# Fitting a helical minibinder to a DUF4865 protein

How can a small helical protein hold on to a surface that mixes oily side chains, exposed backbone and charges of both signs? Covering nonpolar atoms is usually favorable, but a polar group taken out of water needs a new partner. That is the problem at this site on a DUF4865 domain-containing protein from Pseudomonadota, a patch made largely of loops with pieces of strand and helix.

The target sequence: MLAMQYRFVLPADYDMDIIARRIADKGPLLDDFDGLILKAYLSSRRDTAHAPAAENSYAPFYLWQDSAAMFRFLSGPGFKALTQDLGWPIIQTWAVLDSWFAPDARSARYAACSLNPITPYSDLARLREPIPKTPDLLGWISGFEMVTWHQVKFTLWREATLANTGAADDRRWQVGHIAAPALARPGA

The starting binder, 86 residues long: SDEELDRELRRAMERQLREELELVERLFGEGNFSVDELRSRAYNAVQQHKEAQGYRFSDPRLWRLFRRAFRKFARDELGIEDEDLF

Predicted starting complex, target first:
Amino acid sequence: MLAMQYRFVLPADYDMDIIARRIADKGPLLDDFDGLILKAYLSSRRDTAHAPAAENSYAPFYLWQDSAAMFRFLSGPGFKALTQDLGWPIIQTWAVLDSWFAPDARSARYAACSLNPITPYSDLARLREPIPKTPDLLGWISGFEMVTWHQVKFTLWREATLANTGAADDRRWQVGHIAAPALARPGA
Amino acid sequence: SDEELDRELRRAMERQLREELELVERLFGEGNFSVDELRSRAYNAVQQHKEAQGYRFSDPRLWRLFRRAFRKFARDELGIEDEDLF
């Protein structure tokens, strides 16, 4: 499994309702994308007072079954249209260590992402430590990457005030939509 | 120093603005773009450059530097003196 995220940071005076409309229009189009486990459509607004450095951003987070599924998306029309609209992004990728999702993970309203340095010569097996479950934690993804040696912990939450697990952190977003074709649907 | 870092960042912004203008003209044709589109794409390109270099700047500081650079670029390269650029 691979985790992937890109982040577009938009001007301070950007009309973020453009992004909200994009999420509403595009979100359902991936609800059946083959090889996608989950995509969280994430945005942040500068005028939402969570930190002094709040930004206008669009930063979808993906969990892919494999690199072939990721490549079909990146080589497809959706990513081409996105980059024509917003420019060419740096894409962060992580090898996934573990993930967990509640049955109602699709109802997540908030997400958090922490990037923690992996100390050189440390016991790498300890990176597989699970995130403690709480009633408002709806899912998580843990992964690592070896260019800068960081562990990612991505978390999905029901409530905004609880979206700060473990991290002093780094970034928080609102969830506009969850596309999760490989997750079981309640009542299916 | 902070002054040296700001001067280097301003030079990078000028490069990114010029590169982004060339890209939008190649993608959409010369003159077939809005100033707002160029501004949004260029700001994202500056943010991507900042991330690639490992620089840690607050968004308000980066935005202030970008506003100044973009206003100068729009005047000098596009012939636009528009108080509504921002």
């Amino acid at each position: 499994m691979l985790a992937m995220q890109y982040r577009f940071v938009l001007p301070a005076d950007y009309d973020m309702d453009i992004i909200a409309r994009r999420i509403a229009d595009k979100g359902p189009l991936l609800d059946d994308f083959d090889g996608l486990i989950l995509k969280a459509y994430l945005s942040s607004r500068r005028d939402t007072a969570h930190a002094p450095a709040a930004e206008n951003s669009y930063a979808p987070f993906y969990l892919w079954q494999d690199s072939a599924a990721m490549f079909r998306f990146l080589s497809g029309p959706g990513f081409k249209a996105l980059t024509q609209d917003l420019g060419w992004p740096i894409i962060q990728t992580w090898a996934v260590l573990d993930s967990w999702f509640a049955p109602d993970a699709r109802s997540a309203r908030y997400a958090a992402c922490s990037l923690n340095p992996i100390t050189p010569y440390s016991d790498l097996a300890r990176l597989r430590e699970p995130i403690p479950k709480t009633p408002d934690l709806l899912g998580w993804i843990s992964g690592f990457e070896m260019v800068t040696w960081h562990q990612v912990k991505f978390t999905l939450w029901r409530e905004a005030t609880l979206a700060n697990t473990g991290a002093a952190d780094d970034r928080r977003w609102q969830v506009g939509h969850i596309a999760a074709p490989a997750l079981a649907r309640p009542g299916a | 120093s902070d002054e040296e870092l700001d001067r280097e960042l301003r030079r990078a912004m000028e490069r990114q603005l010029r590169e982004e203008l060339e890209l939008v003209e190649r993608l959409f044709g010369e003159g077939n773009f809005s100033v707002d589109e160029l501004r949004s794409r260029a700001y994202n390109a500056v943010q991507q450059h900042k991330e690639a270099q490992g620089y840690r700047f607050s968004d308000p500081r980066l935005w202030r530097l970008f506003r100044r650079a973009f206003r100068k670029f729009a005047r000098d390269e596009l012939g636009i003196e528009d108080e509504d650029l921002f």

Every effect here comes from comparing predicted interfaces, so structures and outcomes alike are computed, not measured. Each round tests replacements in the working design, the best binder so far.

Round 1. What does Pro60His do in the binder's third helix? Result: the modelled interaction gets weaker. The proline only grazes target Arg46, so there is little direct contact to lose. The variant cannot be placed on the target with confidence, and the contacts leave the setback unexplained. Pro60 stays.

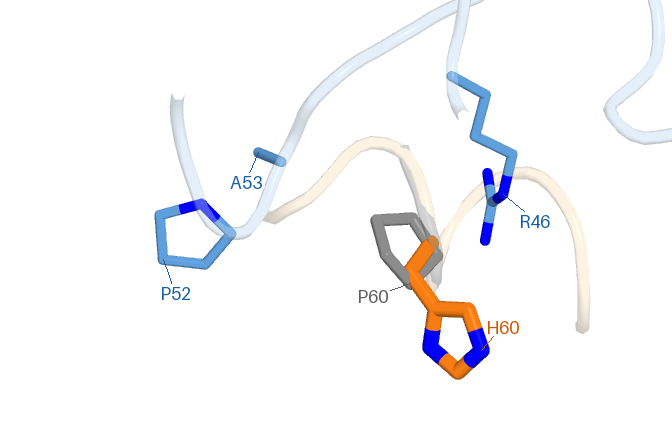
Pro60His overlaid on the earlier pose, with the old side chain gray, the new one orange, and target Arg46, Pro52 and Ala53 blue. In every panel, a dashed line is a polar contact in that particular model; some don't hold up in repeat predictions, and the text doesn't count them.

Round 2. How does Asp59Gly fare, one position earlier? Result: it is predicted to impair binding. Binder Asp59 forms a salt bridge with target Arg46 while resting against the similarly charged Glu55. No reliable pose emerges for the variant, but glycine cannot supply that bridge and may also loosen the helix.

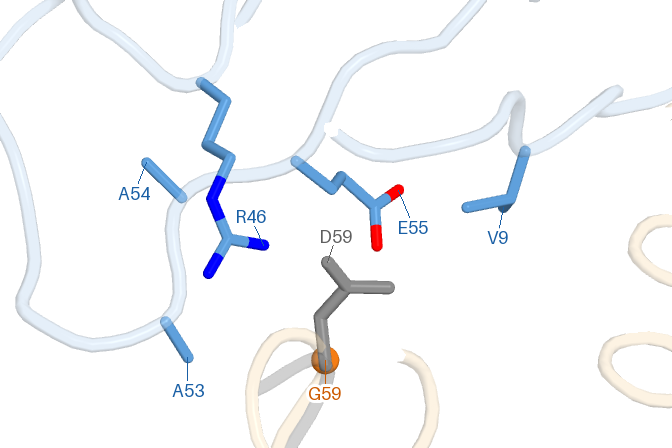
Asp59Gly overlaid on the earlier pose, near target Arg46 and Glu55.

Round 3. What about Asp59Gln at the same spot? Result: the variant comes out behind in the prediction. Glutamine is polar but neutral, so it would remove both the repulsion from target Glu55 and the salt bridge to Arg46. Its placement is uncertain, but together with glycine it suggests that the negative charge is worth having. Asp59 remains.

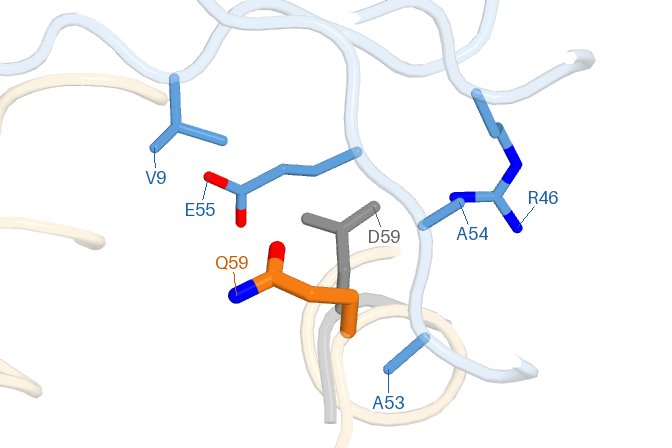
Asp59Gln superimposed on the earlier pose, beside target Arg46 and Glu55.

Round 4. What follows from Arg41Val in the binder's second helix? Result: predicted binding weakens. The arginine hydrogen-bonds to the backbone of target Thr83 and Gln84. Valine's short side chain has no donor for such bonds, a likely reason for the loss, although the new arrangement is unresolved. Arg41 is kept.

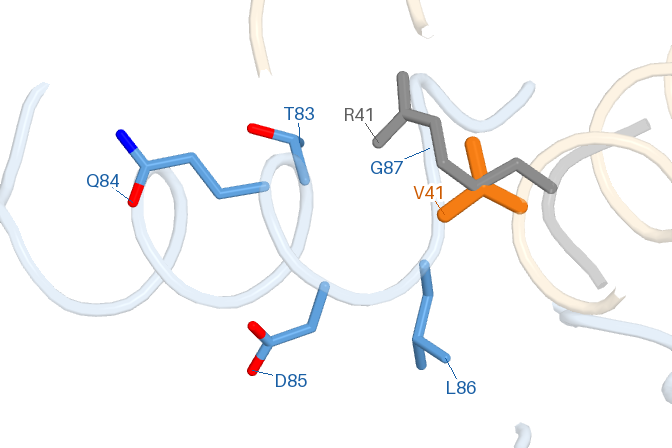
Arg41Val beside the target stretch from Thr83 to Gly87.

Round 5. How does the second helix respond to Asn44Gln/Glu51Gly? Result: the pair falls behind in the prediction and is dropped. Binder Asn44 lies against target Phe8 and hydrogen-bonds to the Leu86 backbone, while binder Glu51 forms salt bridges with target Arg7 and Arg171. The variant has no dependable pose, and either the longer amide or the missing acid could be responsible.

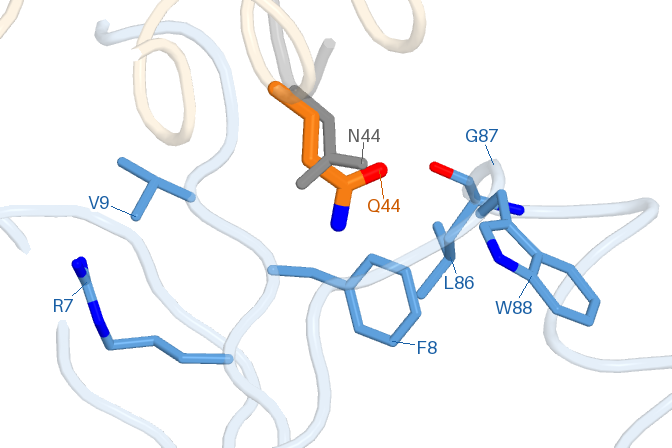
Asn44Gln overlaid on the earlier pose, near target Phe8, Val9 and Leu86.

Round 6. What does Ser40Gln change? Result: the computed interaction is weaker, so serine stays. This small residue in the binder's second helix nestles against target Pro11 and Tyr14. Glutamine may be too long or too polar for the space by those rings, though there is no trustworthy pose to check.

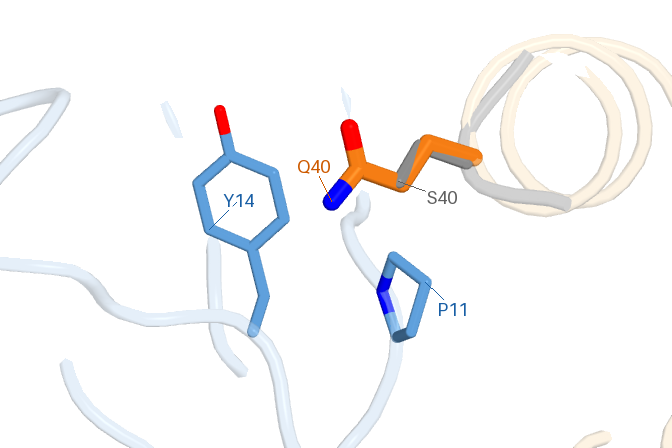
Ser40Gln laid over the earlier pose, with target Pro11 and Tyr14.

Round 7. Where does Asn44Leu/Gln48Phe land? Result: behind the working design in the prediction. Both binder amides reach target backbone from the second helix, Asn44 at Leu86 and Gln48 at Arg7 and Ile90. Gln48 also touches target Pro89 and Ile90. The variant's position is uncertain, but hydrocarbon side chains cannot make these hydrogen bonds, a plausible cost. Neither replacement is kept.

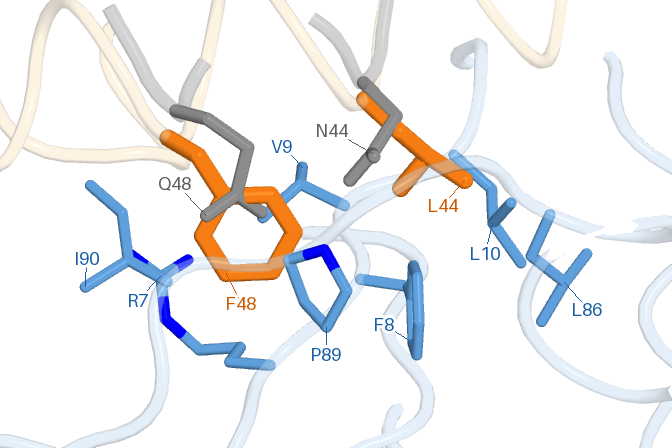
Asn44Leu/Gln48Phe overlaid on the earlier pose, near target Arg7, Phe8, Leu86 and Ile90.

Round 8. What happens with Trp63Val in the third helix? Result: it is expected to impair binding. The binder's broad indole ring covers target Pro11, Ala12 and Asp13. Valine probably cannot span that loop, though the prediction does not settle where the variant sits. Trp63 remains.

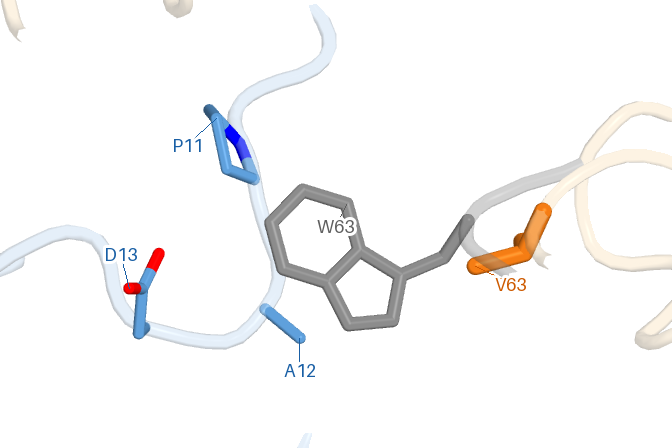
Trp63Val next to target Pro11, Ala12 and Asp13.

Round 9. How does Tyr43Trp compare? Result: the modelled interaction weakens. From the second helix, binder Tyr43 lies along target Val9, Leu10 and Pro11. The larger ring may fit this stretch poorly, an inference with no firm pose behind it. The starting sequence is still the working design.

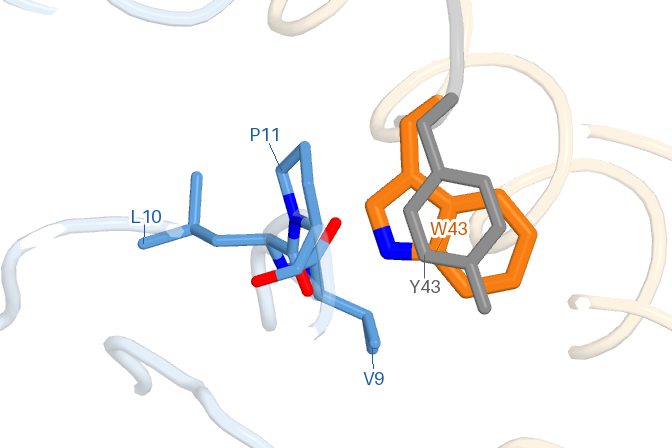
Tyr43Trp superimposed on the earlier pose, along target Val9, Leu10 and Pro11.

Round 10. What comes of Arg39Lys/Trp63Tyr? Result: predicted binding is about the same. In the second helix, lysine preserves arginine's salt bridge to target Asp13. Tyrosine still covers target Pro11 and Ala12, and it hydrogen-bonds to Asp13 where tryptophan simply rests against it. Retaining a positive charge and an aromatic ring seems sufficient, but the pair is not adopted.

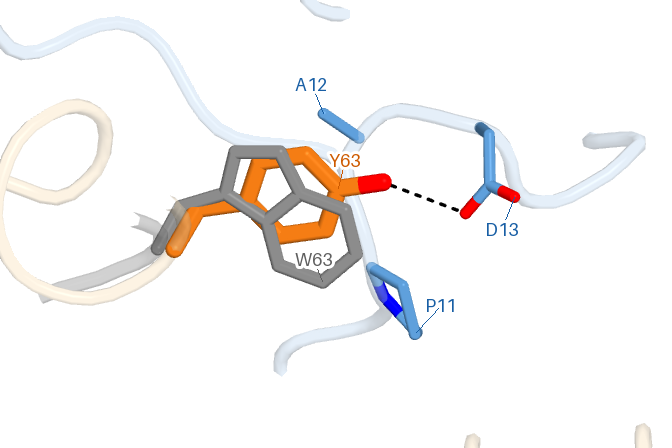
Trp63Tyr facing target Pro11, Ala12 and Asp13.

Round 11. What is the effect of Glu37Leu in the second helix? Result: the modelled interaction gets far stronger. The glutamate has no consistent partner, whereas leucine settles against target Asp85, and binder Arg41 gains contact with target Leu86. The close approach of binder Asp59 to target Glu55 also disappears in this model. Leucine probably helps both by adding packing and by removing a negative charge near Asp85. It joins the working design.

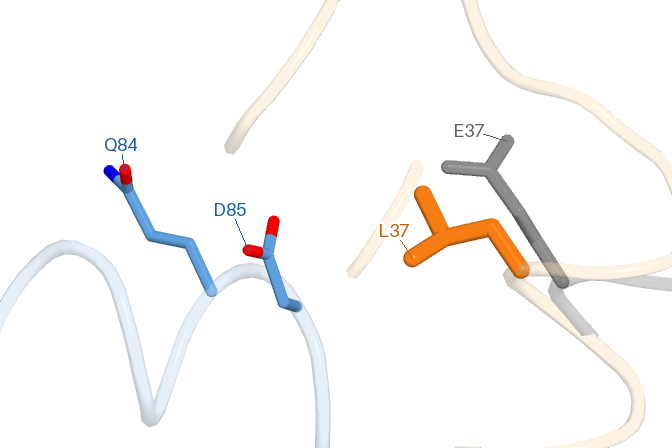
Glu37Leu beside target Gln84 and Asp85.

Round 12. How does Phe28Leu/Gln48Ile perform? Result: it comes out far behind in the prediction and is discarded. Phe28, in the binder's first helix, leans on target Gln84, and binder Gln48 bonds to target backbone. The variant cannot be positioned reliably. As in round 7, losing the Gln48 amide is a suspect, but its effect cannot be separated from that of the other replacement.

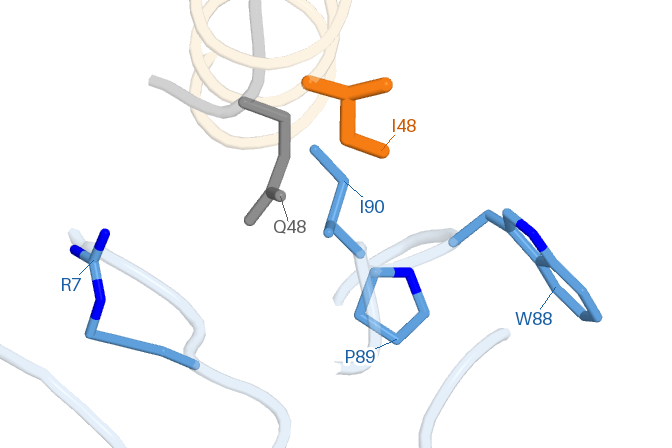
Gln48Ile among target Arg7, Trp88, Pro89 and Ile90.

Round 13. What does Leu23Asp do in the first helix? Result: it is predicted to improve binding and is carried forward. Neither residue makes lasting contact with the target. Elsewhere, binder Gln48 trades its backbone hydrogen bond at target Arg7 for one at Trp88, and binder Asn44 loses its bond to target Leu86. The effect may be indirect, as these shifts do not clearly explain it.

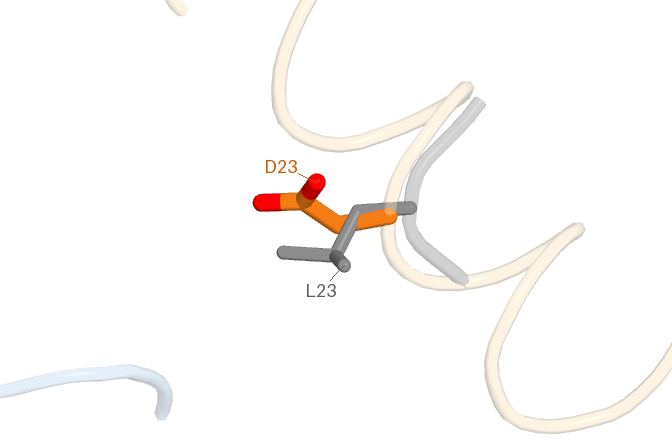
Leu23Asp, with no target residue near enough to draw.

Round 14. What about Ser40Val/Pro60Asp? Result: the pair comes out ahead in the prediction, and both enter the working design. Valine keeps serine's contacts with target Pro11 and Tyr14, offering a compact, nonpolar surface unlike the glutamine of round 6. Binder Asp60 turns a glancing contact with target Arg46 into a salt bridge, which histidine could not supply in round 1, and binder Asp59 regains contact with target Glu55. Either replacement, or both, could account for the gain.

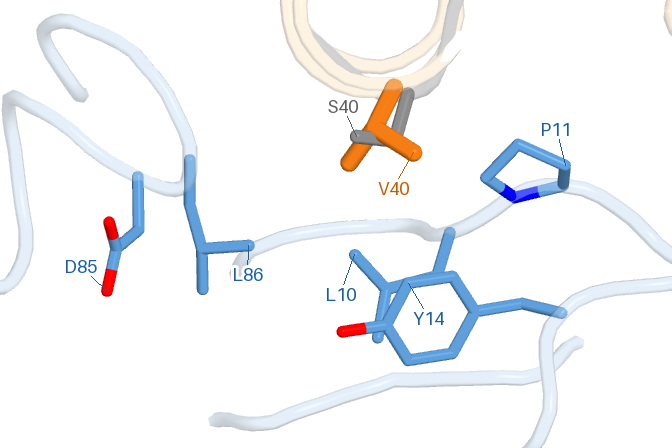
Ser40Val near target Leu10, Pro11 and Tyr14.

Round 15. Where does Glu51Asn/Asp59Leu leave the design? Result: the computed interaction becomes much weaker. Binder Asn51 merely brushes target Arg7, giving up the salt bridges to Arg7 and Arg171. Binder Leu59 still touches target Glu55, without the aspartate's charge repulsion, but loses the bridge to Arg46. The bond from binder Gln48 to the target Trp88 backbone goes too. Lost charge pairing is the likely cause, in unknown shares, and both acids stay.

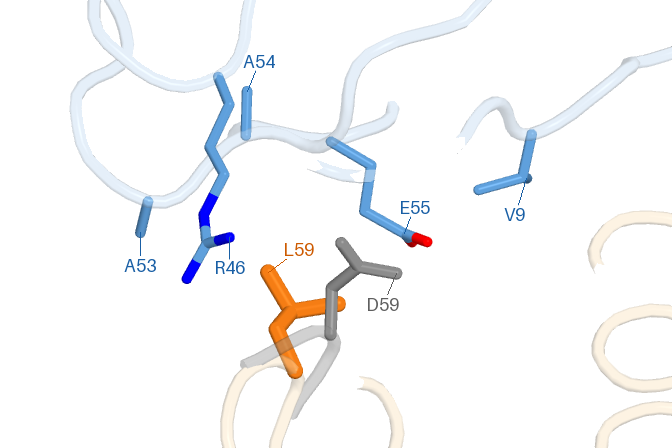
Asp59Leu close to target Arg46 and Glu55.

Round 16. How does Gln47His/Trp63Tyr turn out? Result: it comes out roughly level in the prediction. In the second helix, histidine keeps glutamine's contact with target Val9 and adds a hydrogen bond to Glu55. Tyrosine again covers target Pro11 and Ala12 and bonds to Asp13. The new bonds may only repay the cost of displacing water, and the working design is unchanged.

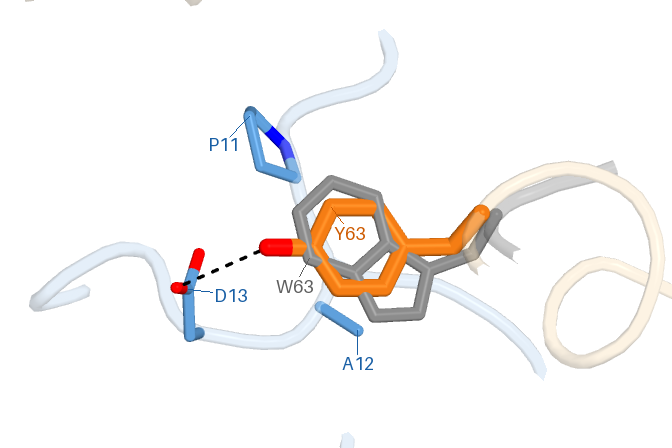
Trp63Tyr alongside target Pro11, Ala12 and Asp13.

Round 17. What does Asn44Leu do on its own? Result: it is predicted to impair binding severely. In the working design, Asn44 touches target Phe8 and now hydrogen-bonds to the Val9 backbone. Leucine contacts target Phe8, Leu10 and Leu86 but forfeits that bond. Binder Tyr43 also loses touch with target Val9, and binder Asp59 with target Arg46 and Glu55. Despite its oily surroundings, this position appears to need a partner for the backbone, so Asn44 stays.

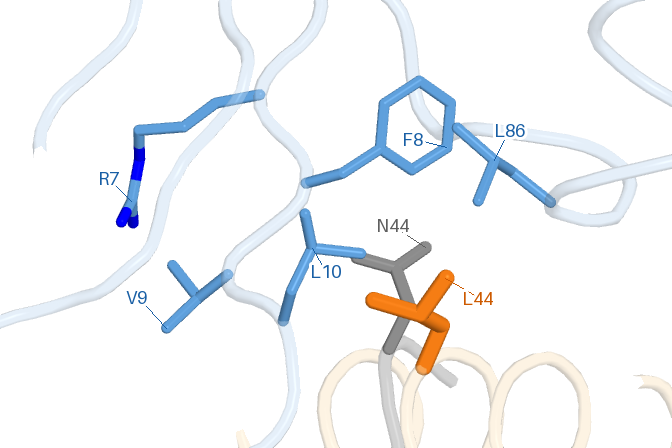
Asn44Leu among target Phe8, Val9, Leu10 and Leu86.

The best design overall is the one from round 14, carrying Leu23Asp/Glu37Leu/Ser40Val/Pro60Asp. It comes out far ahead of the start in the prediction, with a confidently modelled interface.

Its sequence: SDEELDRELRRAMERQLREELEDVERLFGEGNFSVDLLRVRAYNAVQQHKEAQGYRFSDDRLWRLFRRAFRKFARDELGIEDEDLF

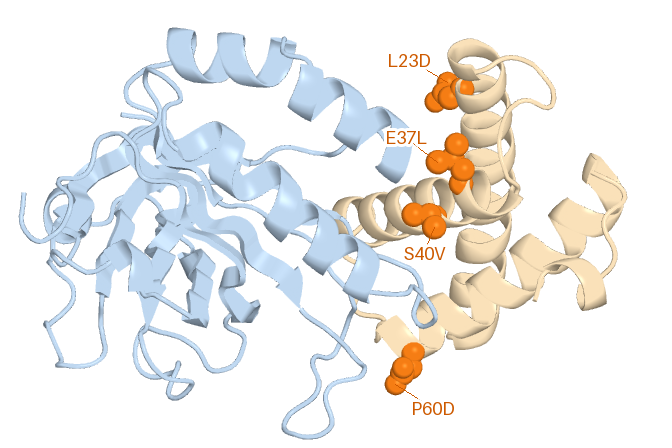
The whole final complex, with the target pale blue, the binder pale orange and the side chains that differ from the start as orange spheres.

What does this target want from a binder? The predictions favor a second helix that pairs with exposed target backbone through Arg41, Asn44 and Gln48. Around these, they favor packing from binder Leu37 and Tyr43 and a compact residue such as valine at 40, with Phe28 reaching in from the first helix. An aromatic ring at binder position 63 covers the target's Pro11 loop, and either tryptophan or tyrosine appears to serve.

The favored charges complement the target's: an acid at binder position 51 for Arg7 and Arg171, acids at 59 and 60 for Arg46, and arginine or lysine at 39 for Asp13. Binder Asp23 is also preferred, for unclear reasons. The predictions argue against an acid at 37, histidine at 60, glutamine at 40, tryptophan at 43 and valine at 41 or 63. They also warn against trading backbone-bonding amides for hydrocarbon, most clearly at 44, however nonpolar the neighbors look.